Target: ACT domain-containing protein from Peptoniphilus.

Target sequence: MKAVINIVGKDKVGIVHKSTGLLVKYGINIVDINQTIIDGYFNMIMIVDISKMSGSFDDLIHDYGKLEREIEVKIKVMHEDIFNAMHII

Starting nanobody, numbered sequentially along the chain: QVQLVESGGGLVQAGGSLRLSCAASGIPFKLVAMAWYRQDPGKQRALVARILLSVLTKYDDSVKGRFTISRDNAKNTVHLQMNSLKPEDTAVYYCNAWDLQYGRNYWGQGTQVTVSS

The two are predicted to dock like this:
């Protein structure tokens, strides 16, 4: 059971640290990650394993919503089932 | 401008193999989901395989164990290795790129795969 986390915003110190810190809080491992700078904007995708997370997925979404506001970036958090459904024509 | 160019289609006997390739340009390749779809005459396109990053894959049940999707971020290419081909695998195959940030789909021109019995 996995989730997809996409973070986009102006590049600033601590984005990776703070976003991965939330994963540690819930005991979530990163399965894969890629990032780049696109037109001066940080863009990162993480695939994470939520199979053994502490707390609920809704709690994780809520905390990323708070982080999104705190560091002024856009964060999308999707269960893999939601991500897979979005590719159906 | 985004371009997806498929290659590797053709005519093959049942039980044979083909390797489809899709070269992508004008897109931040390593940050998009890449996929192969098939289309039969008069039907909607159907997902065959999709990959995000290097690890999140999904296959249609009819191809699982026979087809393998892979990507090469250094060359901006996605591949579909098609093994143990059957006549029912005959279709036009399309490369797809899906941008998670903007929700945009991009499509190639398609490549014909014909499997003779």
């Amino acid at each position: 059971m996995k989730a997809v986390i996409n973070i986009v915003g102006k590049d600033k110190v601590g984005i990776v640290h703070k976003s991965t810190g939330l994963l540690v809080k819930y005991g979530i491992n990163i399965v894969d990650i890629n990032q780049t700078i696109i037109d001066g904007y940080f863009n990162m995708i993480m695939i994470v394993d939520i199979s053994k997370m502490s707390g609920s997925f809704d709690d994780l979404i809520h905390d990323y919503g708070k982080l999104e506001r705190e560091i002024e970036v856009k964060i999308k958090v999707m269960h893999e089932d939601i991500f897979n459904a979005m590719h159906i024509i | 401008q985004v371009q997806l160019v498929e290659s590797g289609g053709g005519l093959v006997q049942a039980g044979g193999s083909l390797r489809l390739s899709c070269a992508a340009s004008g897109i931040p390749f390593k940050l998009v989901a890449m996929a192969w779809y098939r289309q039969d005459p008069g039907k909607q396109r159907a997902l065959v395989a999709r990959i995000l990053l290097s690890v999140l894959t999904k296959y249609d049940d009819s191809v699982k164990g026979r087809f393998t999707i892979s990507r090469d971020n250094a060359k901006n290419t996605v591949h579909l290795q098609m093994n143990s081909l059957k006549p029912e695998d005959t279709a036009v195959y399309y490369c797809n790129a899906w941008d998670l940030q903007y929700g945009r789909n991009y499509w190639g021109q398609g490549t014909q795969v014909t499997v003779s019995s």

The structures and outcomes below are all computed, not measured: each verdict on binding is a prediction that rests on how favorable the modelled interface looked.

### Mutant 1: R50T

The starting nanobody was the first template. Its Arg50, in CDR2, packed on the target's Phe83 and His87, and its side chain hydrogen-bonded to the backbone of the target's Asn84. The replacement was threonine. The modelled interaction got weaker, and the template was kept. Thr50 still packed on His87 but lost both Phe83 and the hydrogen bond. Threonine is shorter and uncharged, so it probably could not replace arginine's reach.

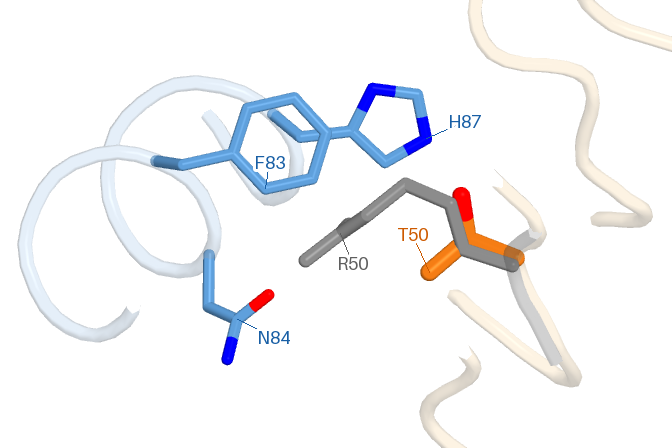
Close-up of R50T, with the old side chain in gray, the new one in orange and the target's Phe83, Asn84 and His87 in blue. These views use one predicted model apiece and draw its polar contacts as dashes; only those that persist from model to model count as bonds in the text.

### Mutant 2: A33R, L53V, L100I

Three replacements were made together. Ala33 (CDR1) made only slight contact with the target's Phe83. Leu53 (CDR2) packed on the target's Asp32, Ile33, Asn34, Ile45 and Ile47. Leu100 (CDR3) packed on Phe83 and made a backbone hydrogen bond to the target's Lys76. The mutant was expected to be a much weaker binder, so the template stood. Its modelled pose was too uncertain to read new contacts. A large, charged arginine in place of a small alanine may have been disruptive, but the three effects cannot be separated.

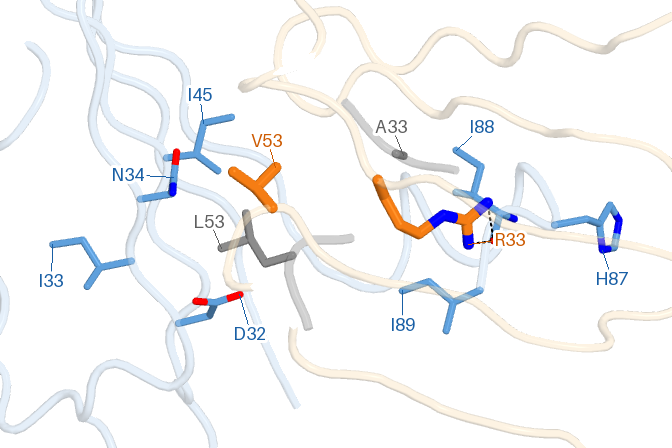
Close-up of A33R and L53V near the target's Asp32, Ile33, Asn34, Ile45, His87, Ile88 and Ile89.

### Mutant 3: K30H, L31N, A33D

These replacements all fell in CDR1. Lys30 packed on the target's Asn34; Leu31 packed on the target's Asn34, Thr36, Asn43 and Ile45; Ala33 only grazed Phe83. The triple mutant ranked lower than the template, which was retained. No new contacts could be assigned with confidence. One plausible factor is that polar asparagine and charged aspartate replaced two nonpolar side chains, though the share of each change is unknown.

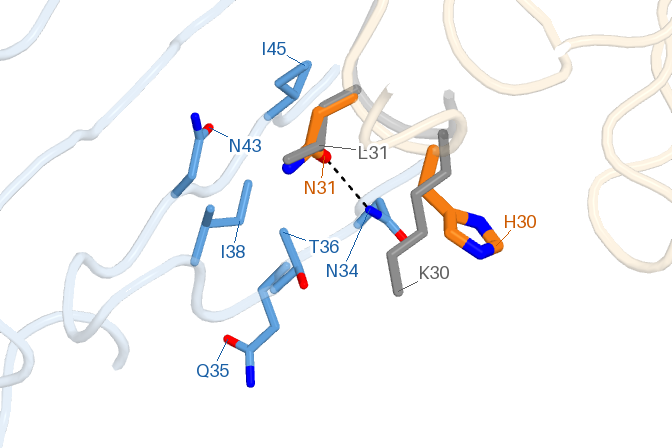
Close-up of K30H and L31N near the target's Asn34, Gln35, Thr36, Ile38, Asn43 and Ile45.

### Mutant 4: S54P

Ser54, in CDR2, made a backbone hydrogen bond to the target's Asp32. Proline replaced it. The change was predicted to destabilize the complex, and the template did not change. Pro54 kept only a marginal contact with Asp32. Elsewhere, the binder's Lys30 and Gln101 gained hydrogen bonds to the target's Asn34 and Asn6, while Leu31, Leu52 and Leu53 each lost a packing contact. Proline's rigid backbone probably suited this position poorly.

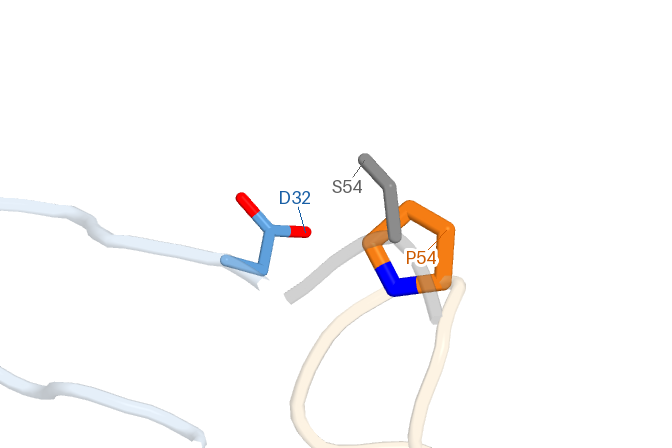
Close-up of S54P beside the target's Asp32.

### Mutant 5: Q101A

Gln101, in CDR3, packed on the target's Val8 and made a backbone hydrogen bond to Lys76. Alanine took its place. This gave a predicted gain, and Q101A was carried forward in the new template. The backbone of Ala101 hydrogen-bonded to both Asn6 and Lys76 of the target. The binder's Tyr102 now packed on Val8 and Leu31 on Gln35, while Pro28 lost Ile38. The long polar side chain of glutamine was evidently not needed in the model, and the smaller alanine may have let the loop settle closer.

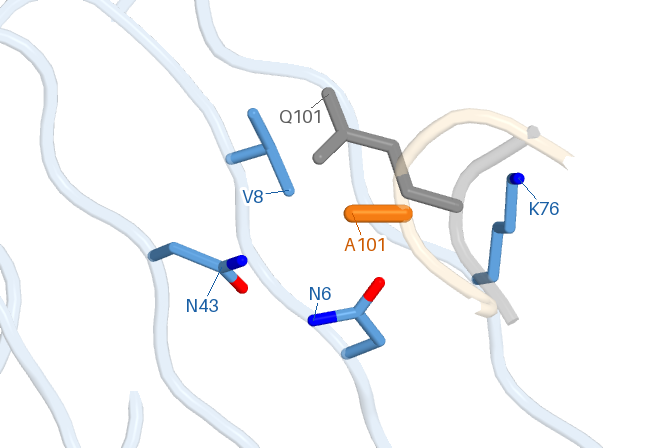
Close-up of Q101A near the target's Asn6, Val8, Asn43 and Lys76.

### Mutant 6: L52D

Leu52, in CDR2, packed on the target's Val4, Ile45, Ile47 and Phe83. The replacement was aspartate. The modelled interaction became far weaker, and the Q101A template was kept. Asp52 touched only Ile47. The binder's Arg50 also lost Phe83 and its side-chain hydrogen bond to the backbone of Met86, and Val55 lost Ile47; new contacts by Pro28, Lys30 and Leu53 did not make up for this. A negative charge among nonpolar target side chains is the likely problem.

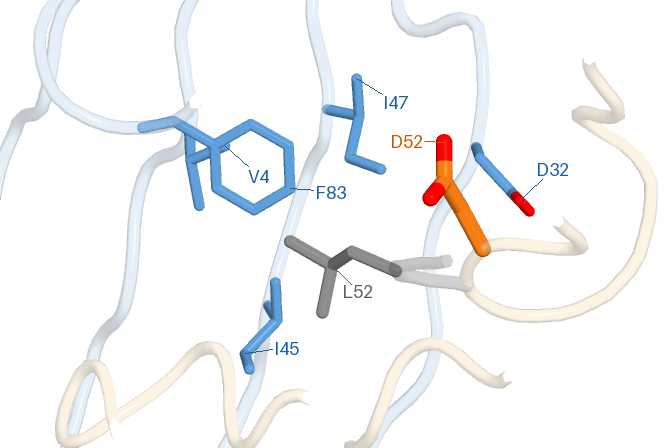
Close-up of L52D near the target's Val4, Asp32, Ile45, Ile47 and Phe83.

### Mutant 7: S54D, L100F, Y102W

In the template, Ser54 made its backbone hydrogen bond to the target's Asp32, Leu100 packed on Met78 and Phe83 and hydrogen-bonded through its backbone to Lys76, and Tyr102 packed on Val8. All three were replaced at once. The mutant ranked lower, and the template remained. Phe100 reached further, adding the target's Asn6 and Ile45, and Trp102 stayed on Val8, but Asp54 barely met Asp32. Two negative charges facing each other there may have contributed, although the combination hides which replacement mattered.

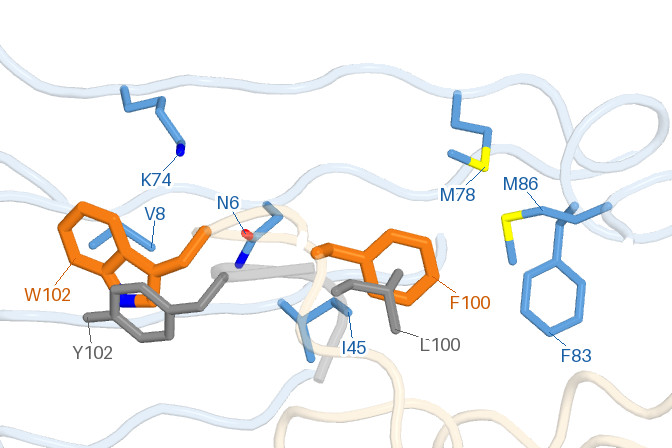
Close-up of L100F and Y102W near the target's Asn6, Val8, Ile45, Lys74, Met78, Phe83 and Met86.

### Mutant 8: V55Y

Val55, in CDR2, packed on the target's Ile47. Tyrosine was substituted. The result was a predicted loss, and the template was not updated. Tyr55 packed instead on the target's Lys2 and Val31, giving up Ile47. The larger, partly polar side chain probably could not occupy valine's place.

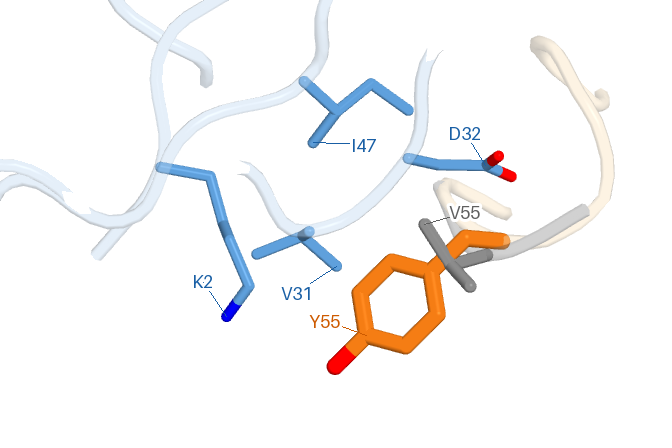
Close-up of V55Y near the target's Lys2, Val31, Asp32 and Ile47.

### Mutant 9: Y102V

Tyr102, in CDR3, packed on the target's Val8. Valine replaced it. The predicted strength was essentially unchanged, and the template kept its tyrosine. Val102 held no steady contact with the target. The smaller side chain presumably fell short of Val8, and that contact seems to have carried little weight in the prediction.

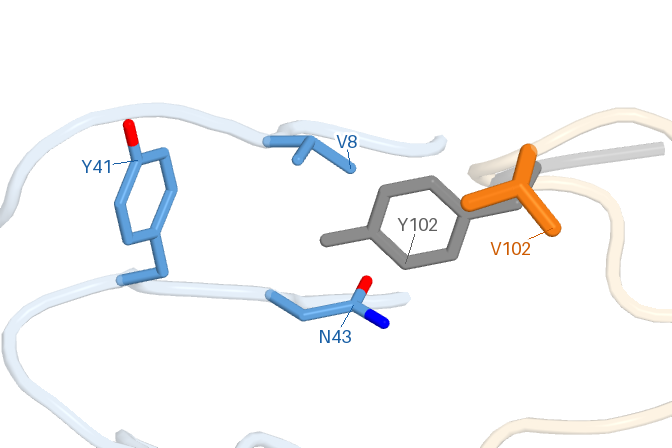
Close-up of Y102V near the target's Val8, Tyr41 and Asn43.

### Mutant 10: A101P

Ala101, introduced by the earlier Q101A replacement, made backbone hydrogen bonds to the target's Asn6 and Lys76. Here it became proline. The mutant was expected to be a weaker binder, so Ala101 stayed. Pro101 kept the backbone bond to Lys76 but only packed on Asn6. Pro28 and Leu100 of the binder gained contacts with Ile38 and Ile45, while Leu31 lost Gln35 and Tyr102 lost Val8. Proline's restricted backbone is a likely cause.

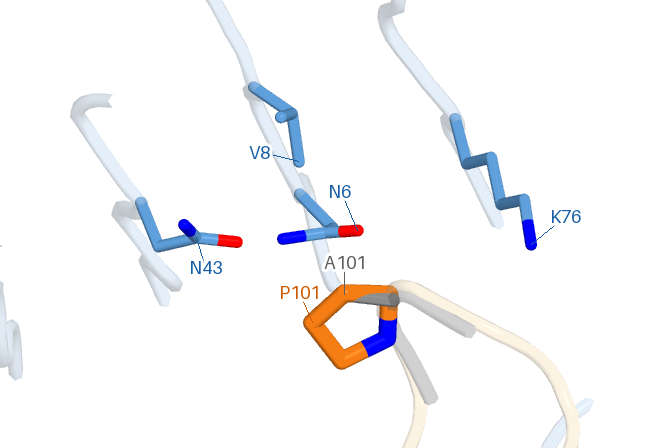
Close-up of A101P near the target's Asn6, Val8, Asn43 and Lys76.

### Mutant 11: L100Y

Leu100 packed on the target's Met78 and Phe83 and made its backbone hydrogen bond to Lys76. It was replaced by tyrosine. The complex was predicted to be destabilized, and the template was left as it was. Tyr100 in fact touched more of the target, adding Val4, Asn6 and packing on Lys76, with the backbone bond intact. However, the binder's Arg50 lost Phe83 and Ala101 lost its bond to Asn6. The bulkier side chain may have gained its own contacts at its neighbors' expense.

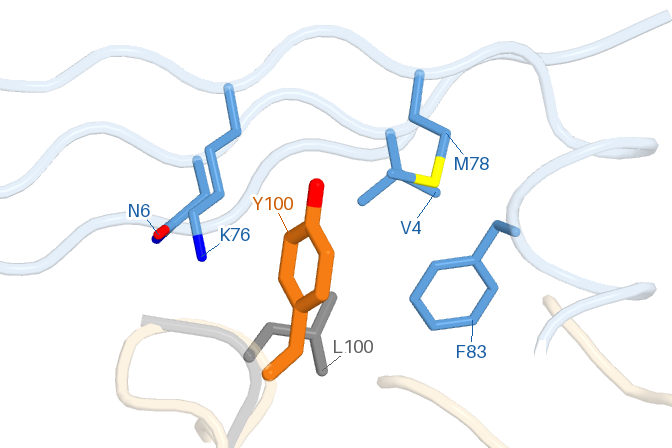
Close-up of L100Y near the target's Val4, Asn6, Lys76, Met78 and Phe83.

### Mutant 12: L53W

Leu53 packed on the target's Asp32, Ile33, Asn34, Ile45 and Ile47. Tryptophan was put in its place. The mutant ranked far below the template, which was retained. The model gave no dependable placement for Trp53. Tryptophan is much larger than leucine and may simply not have fitted.

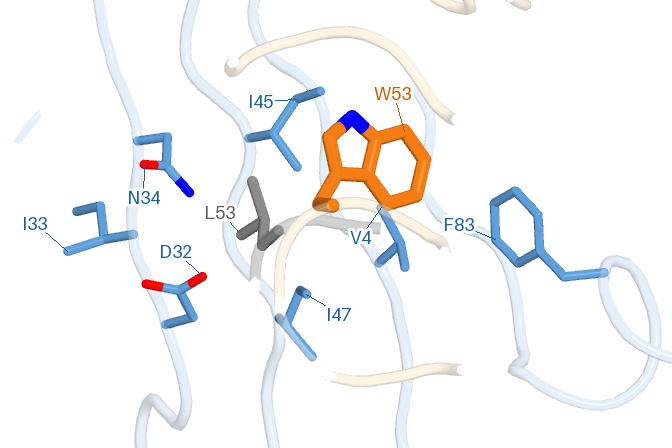
Close-up of L53W near the target's Val4, Asp32, Ile33, Asn34, Ile45, Ile47 and Phe83.

### Mutant 13: N105I

Asn105, in CDR3, packed on the target's Ile88. The replacement was isoleucine. The modelled interaction got stronger, and N105I joined Q101A in the template. Ile105 packed on the same Ile88, and the binder's Ala33 now packed on Phe83. A nonpolar side chain is probably a better partner for Ile88 than a polar amide.

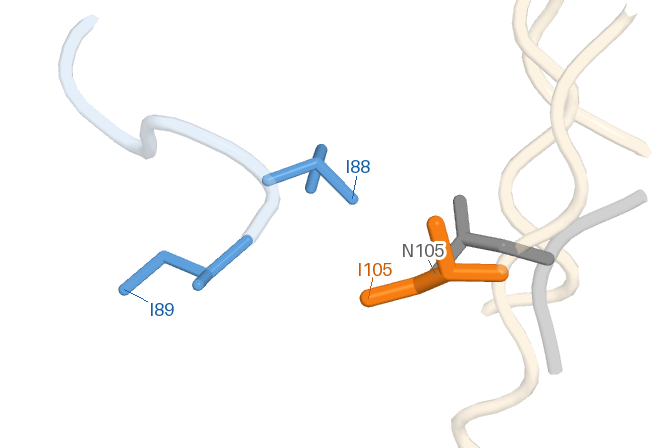
Close-up of N105I near the target's Ile88 and Ile89.

### Mutant 14: L52N, V55A, L56M

Three CDR2 residues changed together. Leu52 packed on the target's Val4, Ile45, Ile47 and Phe83; Val55 on Val31, Asp32 and Ile47; Leu56 on Ile47 and Phe83. A large predicted loss followed, and the template was unchanged. The pose was too doubtful to assign contacts. Placing polar asparagine in a nonpolar setting may have hurt, but the individual contributions were not resolved.

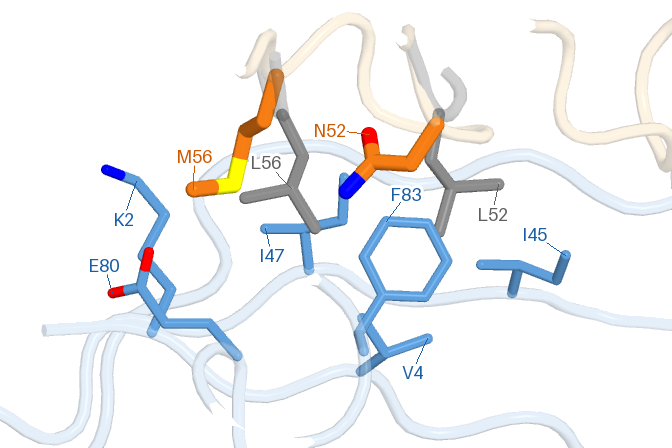
Close-up of L52N and L56M, laid onto the earlier design's pose, near the target's Lys2, Val4, Ile45, Ile47, Glu80 and Phe83.

### Mutant 15: L53F

Leu53 packed on the target's Asp32, Ile33, Ile45 and Ile47. Phenylalanine replaced it. The mutant was expected to bind far more weakly, and Leu53 was kept. No reliable contacts could be read for Phe53. It is nonpolar like leucine, so its bulkier ring, not its polarity, is the likelier difficulty.

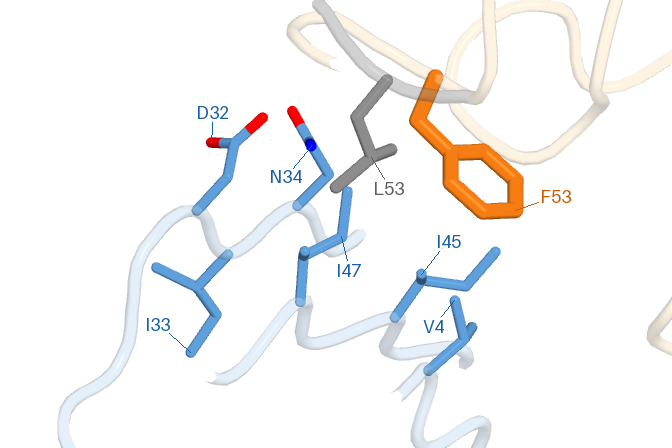
Close-up of L53F near the target's Val4, Asp32, Ile33, Asn34, Ile45 and Ile47.

### Mutant 16: V32A, S54T, W98F

Val32 (CDR1) had no steady contact with the target. Ser54 hydrogen-bonded to the target's Asp32 through both backbone and side chain. Trp98 (CDR3) packed on Met78, Phe83, Met86 and Ile88. All three were replaced. The complex was predicted to be stabilized, and the triple mutant became the template. Thr54 kept both bonds to Asp32, Ala32 remained without contact, and Phe98 held only Met86 and Ile88; the binder's Pro28 gained Ile38. These contacts do not clearly explain the gain, nor show which replacement produced it.

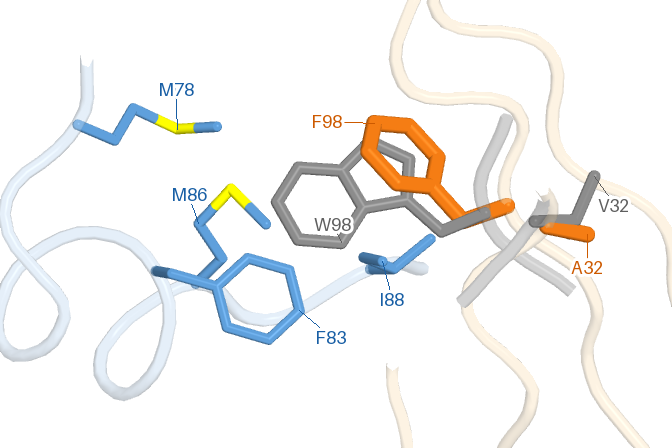
Close-up of V32A and W98F near the target's Met78, Phe83, Met86 and Ile88.

### Final design

The overall best was this last mutant, carrying Q101A, N105I, V32A, S54T and W98F. It ranked far higher than the starting nanobody, with a confidently modelled interface.

Final sequence: QVQLVESGGGLVQAGGSLRLSCAASGIPFKLAAMAWYRQDPGKQRALVARILLTVLTKYDDSVKGRFTISRDNAKNTVHLQMNSLKPEDTAVYYCNAFDLAYGRIYWGQGTQVTVSS

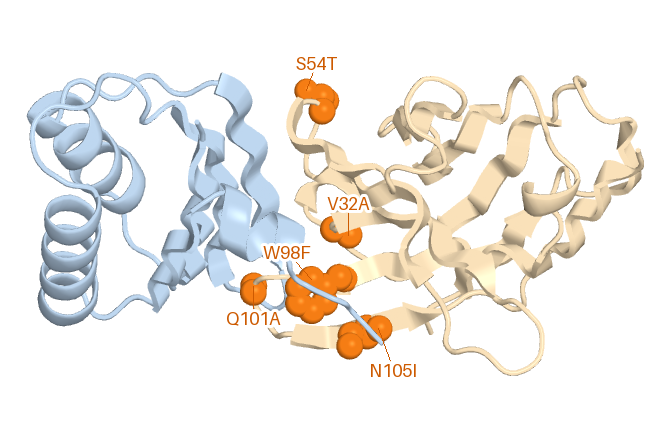
The whole final complex, with the target in pale blue, the binder in pale orange and the side chains that differ from the start as orange spheres.

### What this target wants from a binder

The predictions favor a nonpolar CDR2 set against the target's Val4, Ile45, Ile47 and Phe83. Position 52 should be leucine; aspartate there was strongly disfavored. Position 53 should also stay leucine, since both larger aromatics were predicted to be far worse. Valine is preferred to tyrosine at 55. Arginine at 50 is preferred to threonine, as it can combine packing with a side-chain hydrogen bond to the target's backbone.

Position 54 should keep its hydrogen bonding to Asp32. Serine and threonine both did so, whereas proline was unfavorable; aspartate was tested only in a combination that ranked lower.

In CDR3, leucine is favored over tyrosine at 100, even though tyrosine made more contacts. Alanine is the best choice tried at 101, where the backbone does the bonding and proline should be avoided. Isoleucine suits 105, next to Ile88. Position 102 appears tolerant, at least of valine. Phenylalanine is acceptable at 98, but its own effect is unknown.

CDR1 evidence is less certain because its replacements were always grouped. It is prudent to keep Leu31 nonpolar and to avoid charge at 33.